# Fitting an antibody Fv to an alpha/beta hydrolase

The starting design is an antibody Fv that sits on an alpha/beta hydrolase mainly through its heavy chain (HC), with the light chain (LC) at the edge. All structures and binding effects here are inferred by computation, not observed.

Target: MWKLICFRQRLKRANTPEFLGYWFFCLNVLEGLTMNAIIFHGSAPHATANKFWYQNISNSLINHGISSIVVNLPQLDQEPLTDTLEKINKMDLEFTKDTILIGHSAGTNIIFALLEQHLETPVRAVYLIAGYSQPNGMKHTTLKESYDWTTIKNNAKEFFILNSFNDPFKCDEKQGKVLFDHLGGTLILRNDGHFMQKHQPLLLTLLNQY

Starting design: VH: QVQLQESGPGLVKPSETLSLTCTVSGFSINHAFWHWVRQAPGKGLEWLGVIVASGQSLYNTPFTSRLTISVDTSKNQFSLKLSSVTAADTAVYYCARRRSGYLDHWGQGTLVTVSS VL: EIVLTQSPDFQSVTPKEKVTITCRASQSVDDSLHWYQQKPDQSPKLLIKHASTLQSGIPSRFSGSGSGTDFTLTINSLEAEDAATYYCQQGDSATWTFGQGTKLEIK

Modelled complex:
């Protein structure tokens, strides 16, 4: 039924997007799937929601029919984790069985802290880009001494872990292996530095599965 | 902090086009799905359609030929046009933000009367 | 189209009493059934999401239950401010639908 509805509306609307994109949009809307994505940026100098690939990935998700937000935390590298979490809790972000979380660098530590809380349901998937959980010789406002990995693992259905051998901030393959040992899922090792490029075709390819 | 505000003419002549704009403040239009709902005087709620920032939209079946929803991301606004209106289109029109299958923020609504 | 049928259409109730409103869907909507309150001349306000989850800021005297086709909104110990029209809404199908509404008045 929904396929016929979408096809008929596509035929009547000259200004609709490409047919394949509209098909995924309709599927996500009409089958009761209300996918949403939340992106947490890193703490690299002048960290904001507008850096690197964050907006490009967010816009691609929206064009695919998935609502998406990049959480802007401009004080991420200066405030204690507890203050950062308080700000996030006031944003009324939606965490459901259809939520995708995407974290970059320090943003992955934010995700771990959020997933230690009691969620109503596990989120759909977690993407950890240049993630880390062990000290790497740098000062961190978001890194905890320990994590409740059992709770974190149980609060997401799937984990994707992307790290680079040549990460200049030592968020490298060793950090990725530690995360994989705790969380399982999929570990992908690259030579993409700290994943700071504006375009992230591998990440986009993985996100297109939805 | 999220606020939605409907604006547009409150009186439209039969056979003309009803046109409304919803201005979103405190939240980026890029980050949610956006809906129009209407309510005829003394009647229930009627879902009209949904749009996302890319321009992708889906309309309730009775309205597919008359309804156009559009978005202007530079102004953080989305709009509704309903062509060939009759007295049956007299209603309060609401814009709203979608979450996981429900509408958590609504505009105040604006009454549009179709009358000669 | 999924038709949502509420019962009753109208109910006159005494403060402090328990009120139950039902919503029946013409086919299963799983837990994608939501409840709204609309006071006169106001916008609808979300009360319950996903059948049973209370929206932030809503008093605990409101609760929801059900799944599939049969859903219930309950108001424990009704207050005068609860006089309003209540709507259920399904978000599971291609075109969203609302129930016809249930109007509560205070005796």
């Amino acid at each position: 039924m929904w396929k016929l509805i979408c096809f008929r509306q596509r035929l009547k609307r000259a200004n609709t997007p490409e047919f394949l994109g509209y098909w995924f949009f309709c599927l996500n809307v009409l089958e009761g799937l209300t996918m949403n994505a939340i992106i947490f940026h890193g703490s690299a100098p002048h960290a904001t929601a507008n850096k690197f690939w964050y907006q490009n990935i967010s816009n691609s998700l929206i064009n695919h029919g998935i609502s998406s937000i990049v959480v802007n935390l401009p004080q991420l590298d200066q405030e204690p984790l507890t203050d950062t979490l308080e700000k996030i809790n006031k944003m009324d972000l939606e965490f459901t069985k259809d939520t995708i979380l995407i974290g970059h660098s320090a943003g992955t530590n934010i995700i771990f802290a959020l997933l230690e809380q009691h969620l109503e349901t596990p989120v759909r998937a977690v993407y950890l880009i240049a993630g880390y959980s062990q000290p790497n010789g740098m000062k961190h406002t978001t890194l905890k001494e320990s994590y409740d990995w059992t709770t974190i693992k149980n609060n997401a259905k799937e984990f994707f872990i992307l790290n680079s051998f040549n990460d200049p901030f030592k968020c490298d393959e060793k950090q990725g292996k530690v995360l994989f040992d705790h969380l399982g899922g999929t570990l992908i090792l690259r030579n993409d530095g700290h994943f700071m490029q504006k375009h992230q075709p591998l990440l986009l390819t993985l996100l297109n599965q939805y | 902090q999220v606020q939605l505000q409907e604006s547009g003419p409150g009186l439209v002549k039969p056979s003309e086009t009803l046109s409304l704009t919803c201005t979103v403040s405190g939240f980026s239009i890029n980050h949610a799905f956006w809906h129009w709902v209407r309510q005829a005087p003394g009647k229930g709620l009627e879902w009209l359609g949904v749009i996302v920032a890319s321009g992708q939209s889906l309309y309730n079946t009775p309205f597919t030929s008359r309804l156009t929803i559009s978005v202007d991301t530079s102004k953080n606004q989305f709009s509704l046009k309903l062509s060939s209106v009759t007295a049956a289109d007299t209603a309060v029109y609401y814009c709203a933000r979608r979450r996981s299958g429900y509408l958590d923020h609504w505009g105040q609504g604006t009454l549009v009367t179709v009358s000669s | 189209e999924i038709v949502l049928t509420q019962s009753p259409d109208f109910q006159s109730v005494t403060p402090k009493e328990k009120v139950t409103i039902t919503c029946r869907a013409s086919q299963s909507v799983d837990d994608s059934l939501h409840w709204y309150q609309q006071k006169p001349d106001q916008s609808p306000k979300l009360l319950i999401k996903h059948a049973s989850t209370l929206q932030s800021g809503i008093p605990s005297r409101f609760s929801g239950s059900g799944s599939g086709t049969d859903f219930t909104l309950t108001i424990n110990s009704l207050e005068a401010e609860d006089a309003a029209t209540y709507y259920c809404q399904q978000g599971d199908s291609a075109t969203w639908t609302f129930g016809q509404g249930t109007k509560l008045e205070i005796k």

Numbering is sequential along each chain rather than by an antibody scheme, and residues without HC or LC belong to the target.

HC Phe33 and CDR-H2 lie against a helical face formed by Tyr22, Phe25, Val29 and Leu30, with Ile62 alongside. CDR-H3 reaches a more polar patch around Thr34, Asp92 and Glu94.

## The heavy-chain loops and the helical face

The first candidate combines HC L58H and S100G. HC Leu58 rests on Gln9, Val29 and Leu30, while HC Ser100 touches Thr34 and hydrogen-bonds through its backbone to Glu94. Predicted affinity falls sharply, and no reliable pose emerges. A polar ring on a greasy surface or a floppier CDR-H3 could be responsible.

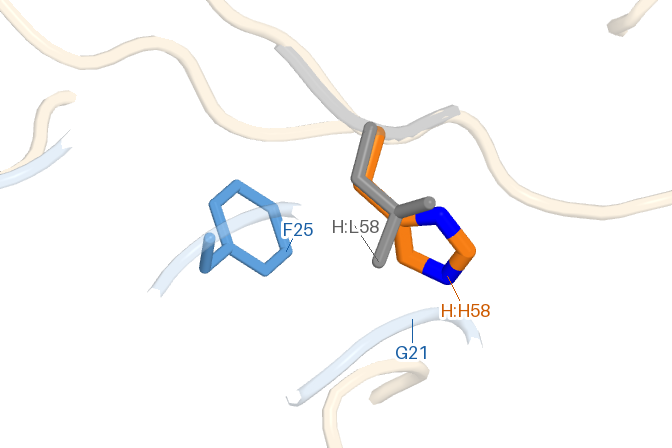
HC L58H near Gly21 and Phe25, with the old binder overlaid on the new pose, the old side chain gray, the new orange and target residues blue. Throughout, dashed lines are the polar contacts of just the one model drawn; some don't hold up in repeat predictions, and the text doesn't count them.

Next come HC H31Y, Y59V and R99N. HC His31 bonds to the Ser68 backbone and contacts Ile69, HC Tyr59 meets Gln9 and Arg13, and HC Arg99 bonds to the Asp92 backbone beside Glu94. This scores far below the start. Its placement is too uncertain to interpret, though losing a positive charge near acidic residues may contribute.

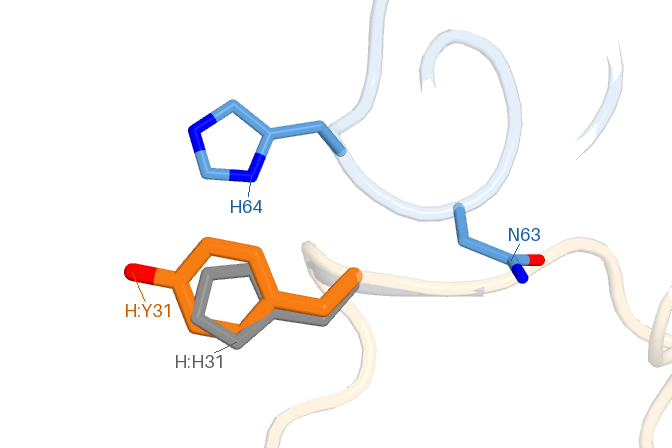
HC H31Y near Asn63 and His64, with the old binder overlaid on the new pose.

HC H31N and S100L replace the histidine at Ser68 and the serine between Thr34 and Glu94. The pair is expected to reduce affinity, so the start remains the working design. Without a dependable pose, contacts cannot explain the loss.

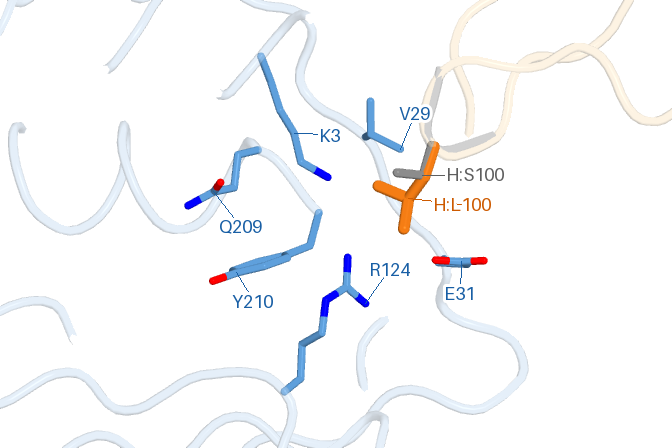
HC S100L near Val29, Glu31 and Tyr210, with the old binder overlaid on the new pose.

HC H31N returns with HC Q56L and L58V. Besides the histidine at Ser68 and the leucine on Val29 and Leu30, this replaces a glutamine that lies across Pro17, Tyr22 and Phe25 and bonds to target backbone. Predicted affinity rises, and this becomes the working design. HC Leu56 covers Tyr22, Phe25 and Asn63, HC Val58 nestles among Phe25, Cys26, Val29 and Leu30, and HC Asn31 only grazes the surface. LC His50 also gains a hydrogen bond to Glu94. A better hydrophobic fit seems likely, although no substitution is isolated.

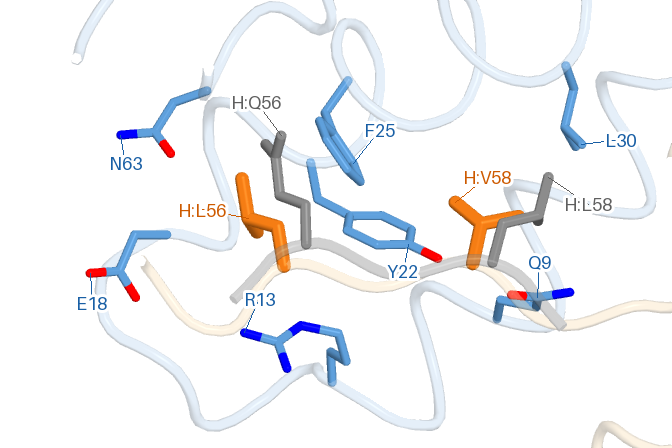
HC Q56L and L58V near Tyr22, Phe25, Leu30 and Asn63.

HC S57G and Y59I alter residues whose backbones bond to Tyr22 and Gln9, respectively. The candidate scores below the working design. The Fv shifts toward Ile5 and Phe7, and HC Val58 leaves Phe25 and Cys26. New backbone bonds apparently fail to repay that loss.

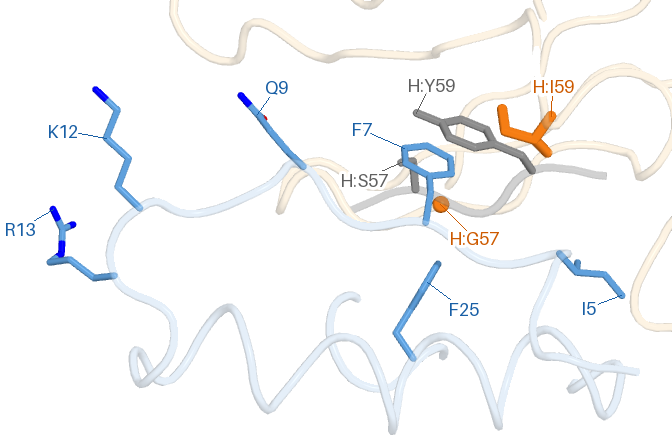
HC S57G and Y59I near Ile5, Phe7 and Gln9.

## The Glu94 patch and the rim

Another candidate joins HC S100H to LC D92N and A94S. HC Ser100 bonds to Glu94, LC Asp92 pairs backbone to backbone with Gly32, and LC Ala94 does likewise with Leu30 while touching Trp2. The set is expected to enhance affinity and is carried forward. HC His100 still bonds to Glu94 but also lies against it and Asn36, and LC Lys49 gains a salt bridge to Glu94. Both LC backbone bonds survive. Fuller engagement of Glu94 is a plausible reason, though removing the LC aspartate's charge may also matter.

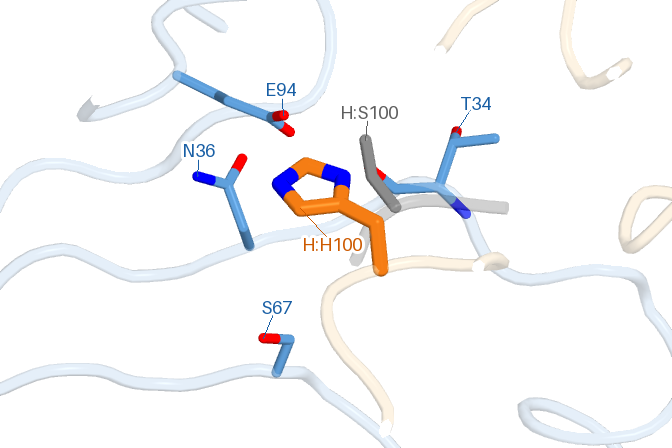
HC S100H near Thr34, Asn36 and Glu94.

HC Y59F and LC S56F change a tyrosine bonded to Gln9 and Arg13 and a serine that skims Asp92. Predicted affinity is essentially unchanged, and neither is kept. HC Phe59 loses those bonds, while LC Phe56 settles against Asp92. The effects may be small or may cancel.

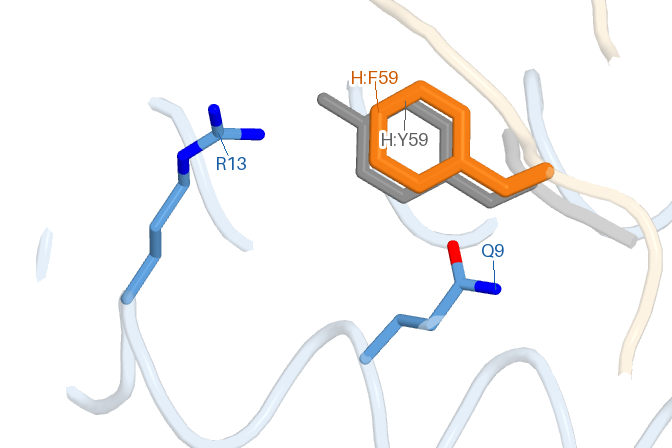
HC Y59F near Gln9 and Arg13.

With HC N31Q, L56Y and R99M, only the leucine starts well seated, on Tyr22, Phe25 and Asn63; the asparagine brushes the surface and the arginine now lacks a steady partner. The candidate scores level with the working design, which stays. HC Gln31 bonds to Gln55, HC Tyr56 extends to Thr16 and Gly21, and the HC Met99 backbone bonds to Ser67, while HC Val58 loses Cys26. Extra contacts alone evidently need not help.

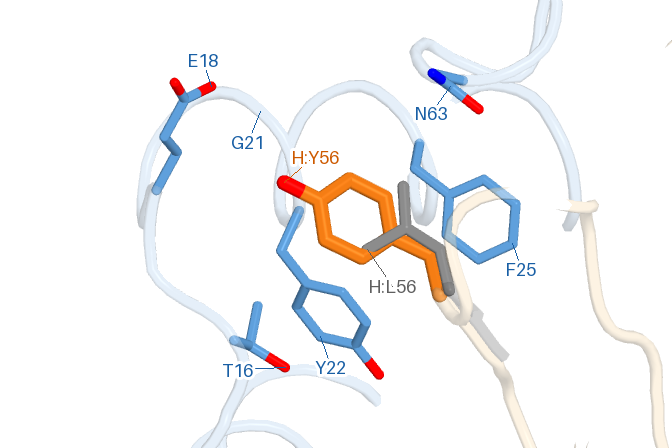
HC L56Y near Thr16, Gly21, Tyr22 and Phe25.

## CDR-H2 around Phe25

HC V58S and Y102R arrive with LC N92Y. The valine sits on Phe25, Cys26 and Leu30, the tyrosine holds Glu94, and the asparagine's backbone pairs with Gly32. Predicted affinity falls steeply, leaving no trustworthy pose. Both main patches are altered together, so the blame cannot be divided.

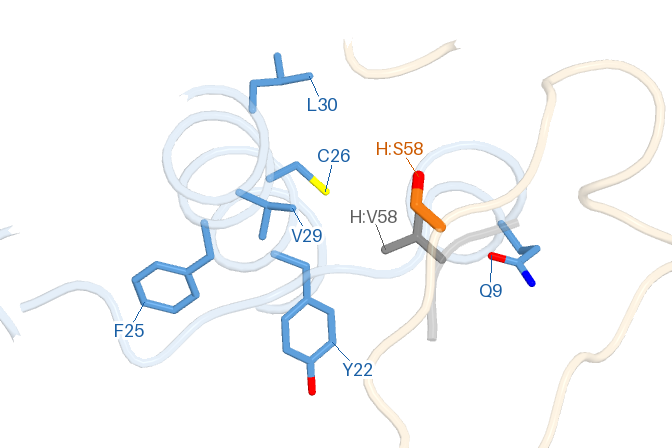
HC V58S near Phe25, Cys26, Val29 and Leu30.

HC V58P and H100L, with LC S94A, replace that same valine, the histidine on Asn36 and Glu94, and the serine paired with Leu30. This scores below the working design. HC Pro58 stays on the helix, but HC Ser57 loses its bond to Tyr22 and HC Leu56 leaves Asn63, perhaps because proline constrains the backbone. HC Leu100 touches Glu94 without bonding to it.

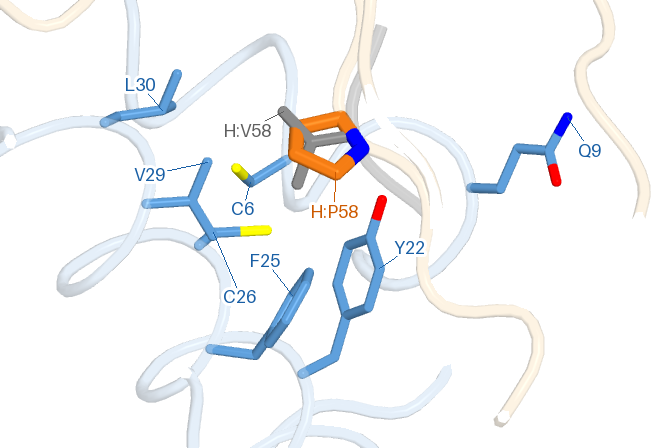
HC V58P near Tyr22, Phe25, Val29 and Leu30.

HC N30Q and V52F change an asparagine lightly touching Asn59 and Ile62 and a valine seated against Phe25 and Ile62. They are expected to reduce affinity greatly. The Fv cannot be placed with confidence; possibly phenylalanine is too large for the valine's space.

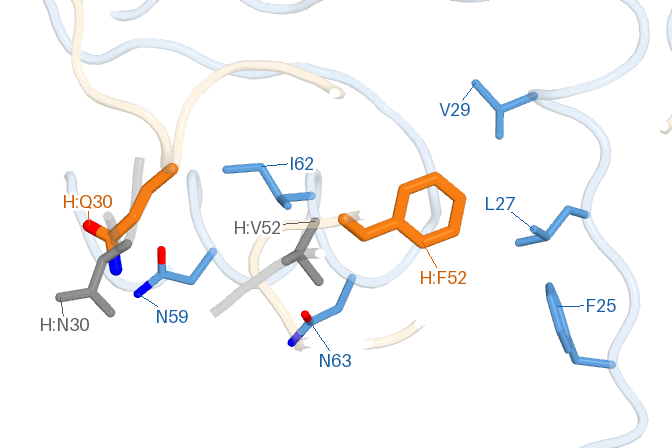
HC V52F and N30Q near Phe25, Asn59 and Ile62.

HC L56N, V58R and H100L exchange two aliphatic residues on Phe25 and the histidine at Glu94. The candidate scores far below the working design. The pose moves, HC Asn56 and HC Arg58 hardly reach the target, and HC Val52 loses Phe25. Polar groups probably suit this face poorly, and HC Leu100 again lacks the Glu94 bond.

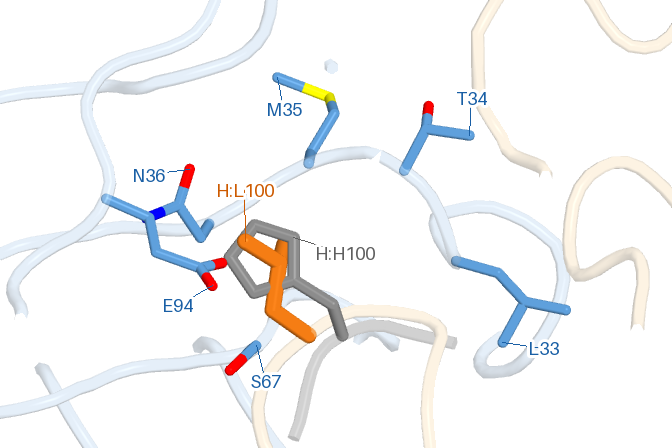
HC H100L near Thr34, Asn36 and Glu94.

HC L56A and LC N92Q replace the leucine spanning Tyr22, Phe25 and Asn63 and the asparagine paired with Gly32. Predicted affinity falls. Alanine reaches only Phe25, HC Val58 loses Cys26, and LC Gln92 gives up the backbone bond. Thinner coverage of the helix is a reasonable suspect.

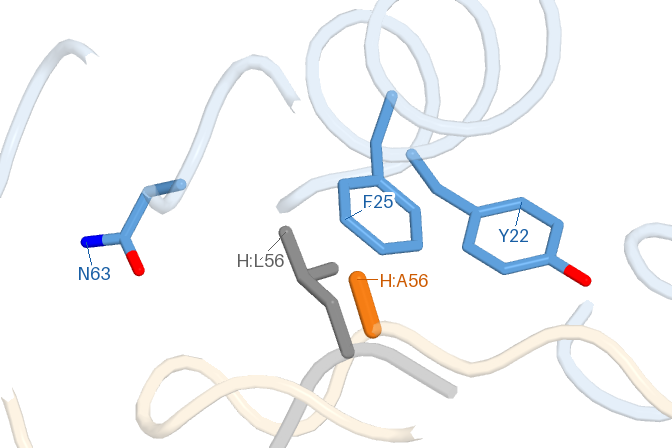
HC L56A near Tyr22, Phe25 and Asn63.

## CDR-H3 beside Asn36

HC H100Y and LC N92G change the histidine on Asn36 and Glu94 and, again, the asparagine at Gly32. Predicted affinity rises, and both enter the working design. HC Tyr100 keeps the packing and bonds to the Glu94 backbone, whereas LC Gly92 merely skirts Glu31 and Gly32. The larger ring may fit better, or glycine may relax CDR-L3.

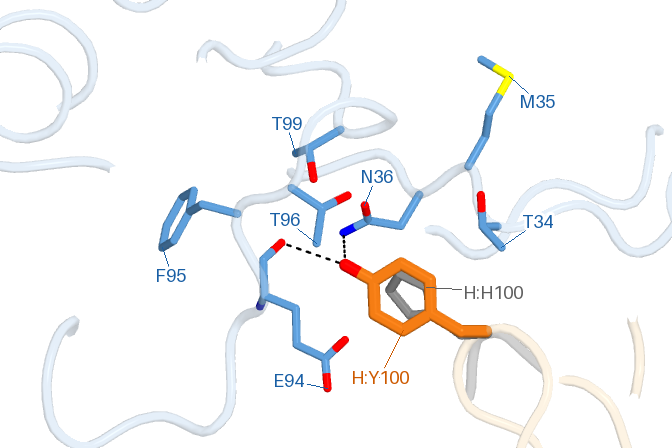
HC H100Y near Asn36, Glu94 and Phe95.

HC N31T, Y59S and Y100Q replace a loosely engaged asparagine, the tyrosine whose backbone bonds to Gln9, and the ring on Asn36 and Glu94. This scores below the working design. HC Thr31 remains peripheral, HC Ser59 keeps the backbone bond, and HC Gln100 bonds to Thr34, Asn36 and Thr96. The contacts do not explain the drop.

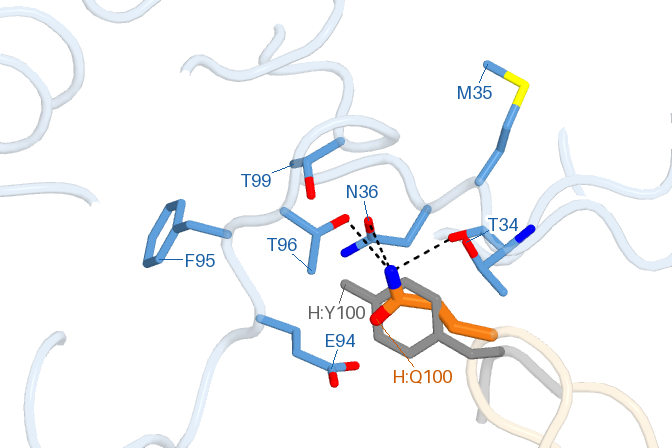
HC Y100Q near Thr34, Asn36, Glu94 and Thr96.

## The whole interface

The best design carries HC H31N, Q56L, L58V and S100Y with LC D92G and A94S. It scores far above the start, with moderate confidence in its predicted interface.

Final design: VH: QVQLQESGPGLVKPSETLSLTCTVSGFSINNAFWHWVRQAPGKGLEWLGVIVASGLSVYNTPFTSRLTISVDTSKNQFSLKLSSVTAADTAVYYCARRRYGYLDHWGQGTLVTVSS VL: EIVLTQSPDFQSVTPKEKVTITCRASQSVDDSLHWYQQKPDQSPKLLIKHASTLQSGIPSRFSGSGSGTDFTLTINSLEAEDAATYYCQQGGSSTWTFGQGTKLEIK

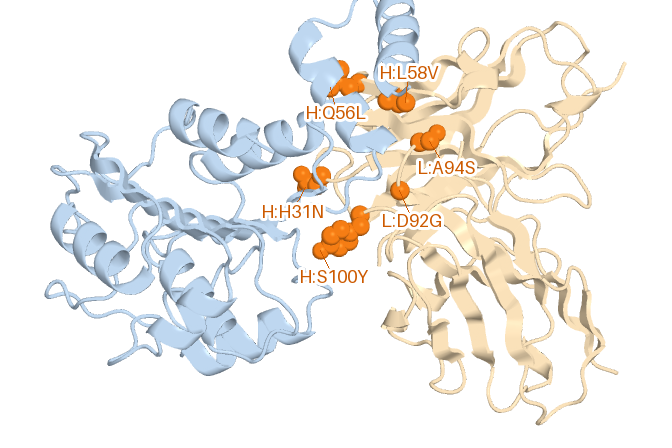
The final complex, with the target pale blue, the binder pale orange and side chains that differ from the start as orange spheres.

The predictions favor a hydrophobic cover around Phe25: HC Phe33, compact valines at HC 52 and 58, and leucine at HC 56, where tyrosine also appears tolerated. At Glu94 they favor a ring that can hydrogen-bond at HC 100, supported by HC Tyr102, LC His50 and the positive charge of LC Lys49. Backbone bonds from HC Ser57, HC Tyr59 and LC Ser94 secure the edges.

Because substitutions came in groups, the warnings are tentative. The predictions disfavor polar residues or proline at HC 58, small or polar aliphatic residues at HC 56, extra bulk at HC 52 or LC 92, and non-aromatic residues at HC 59 or 100. Above all, they favor designs that hold the Phe25 face and the Glu94 patch together.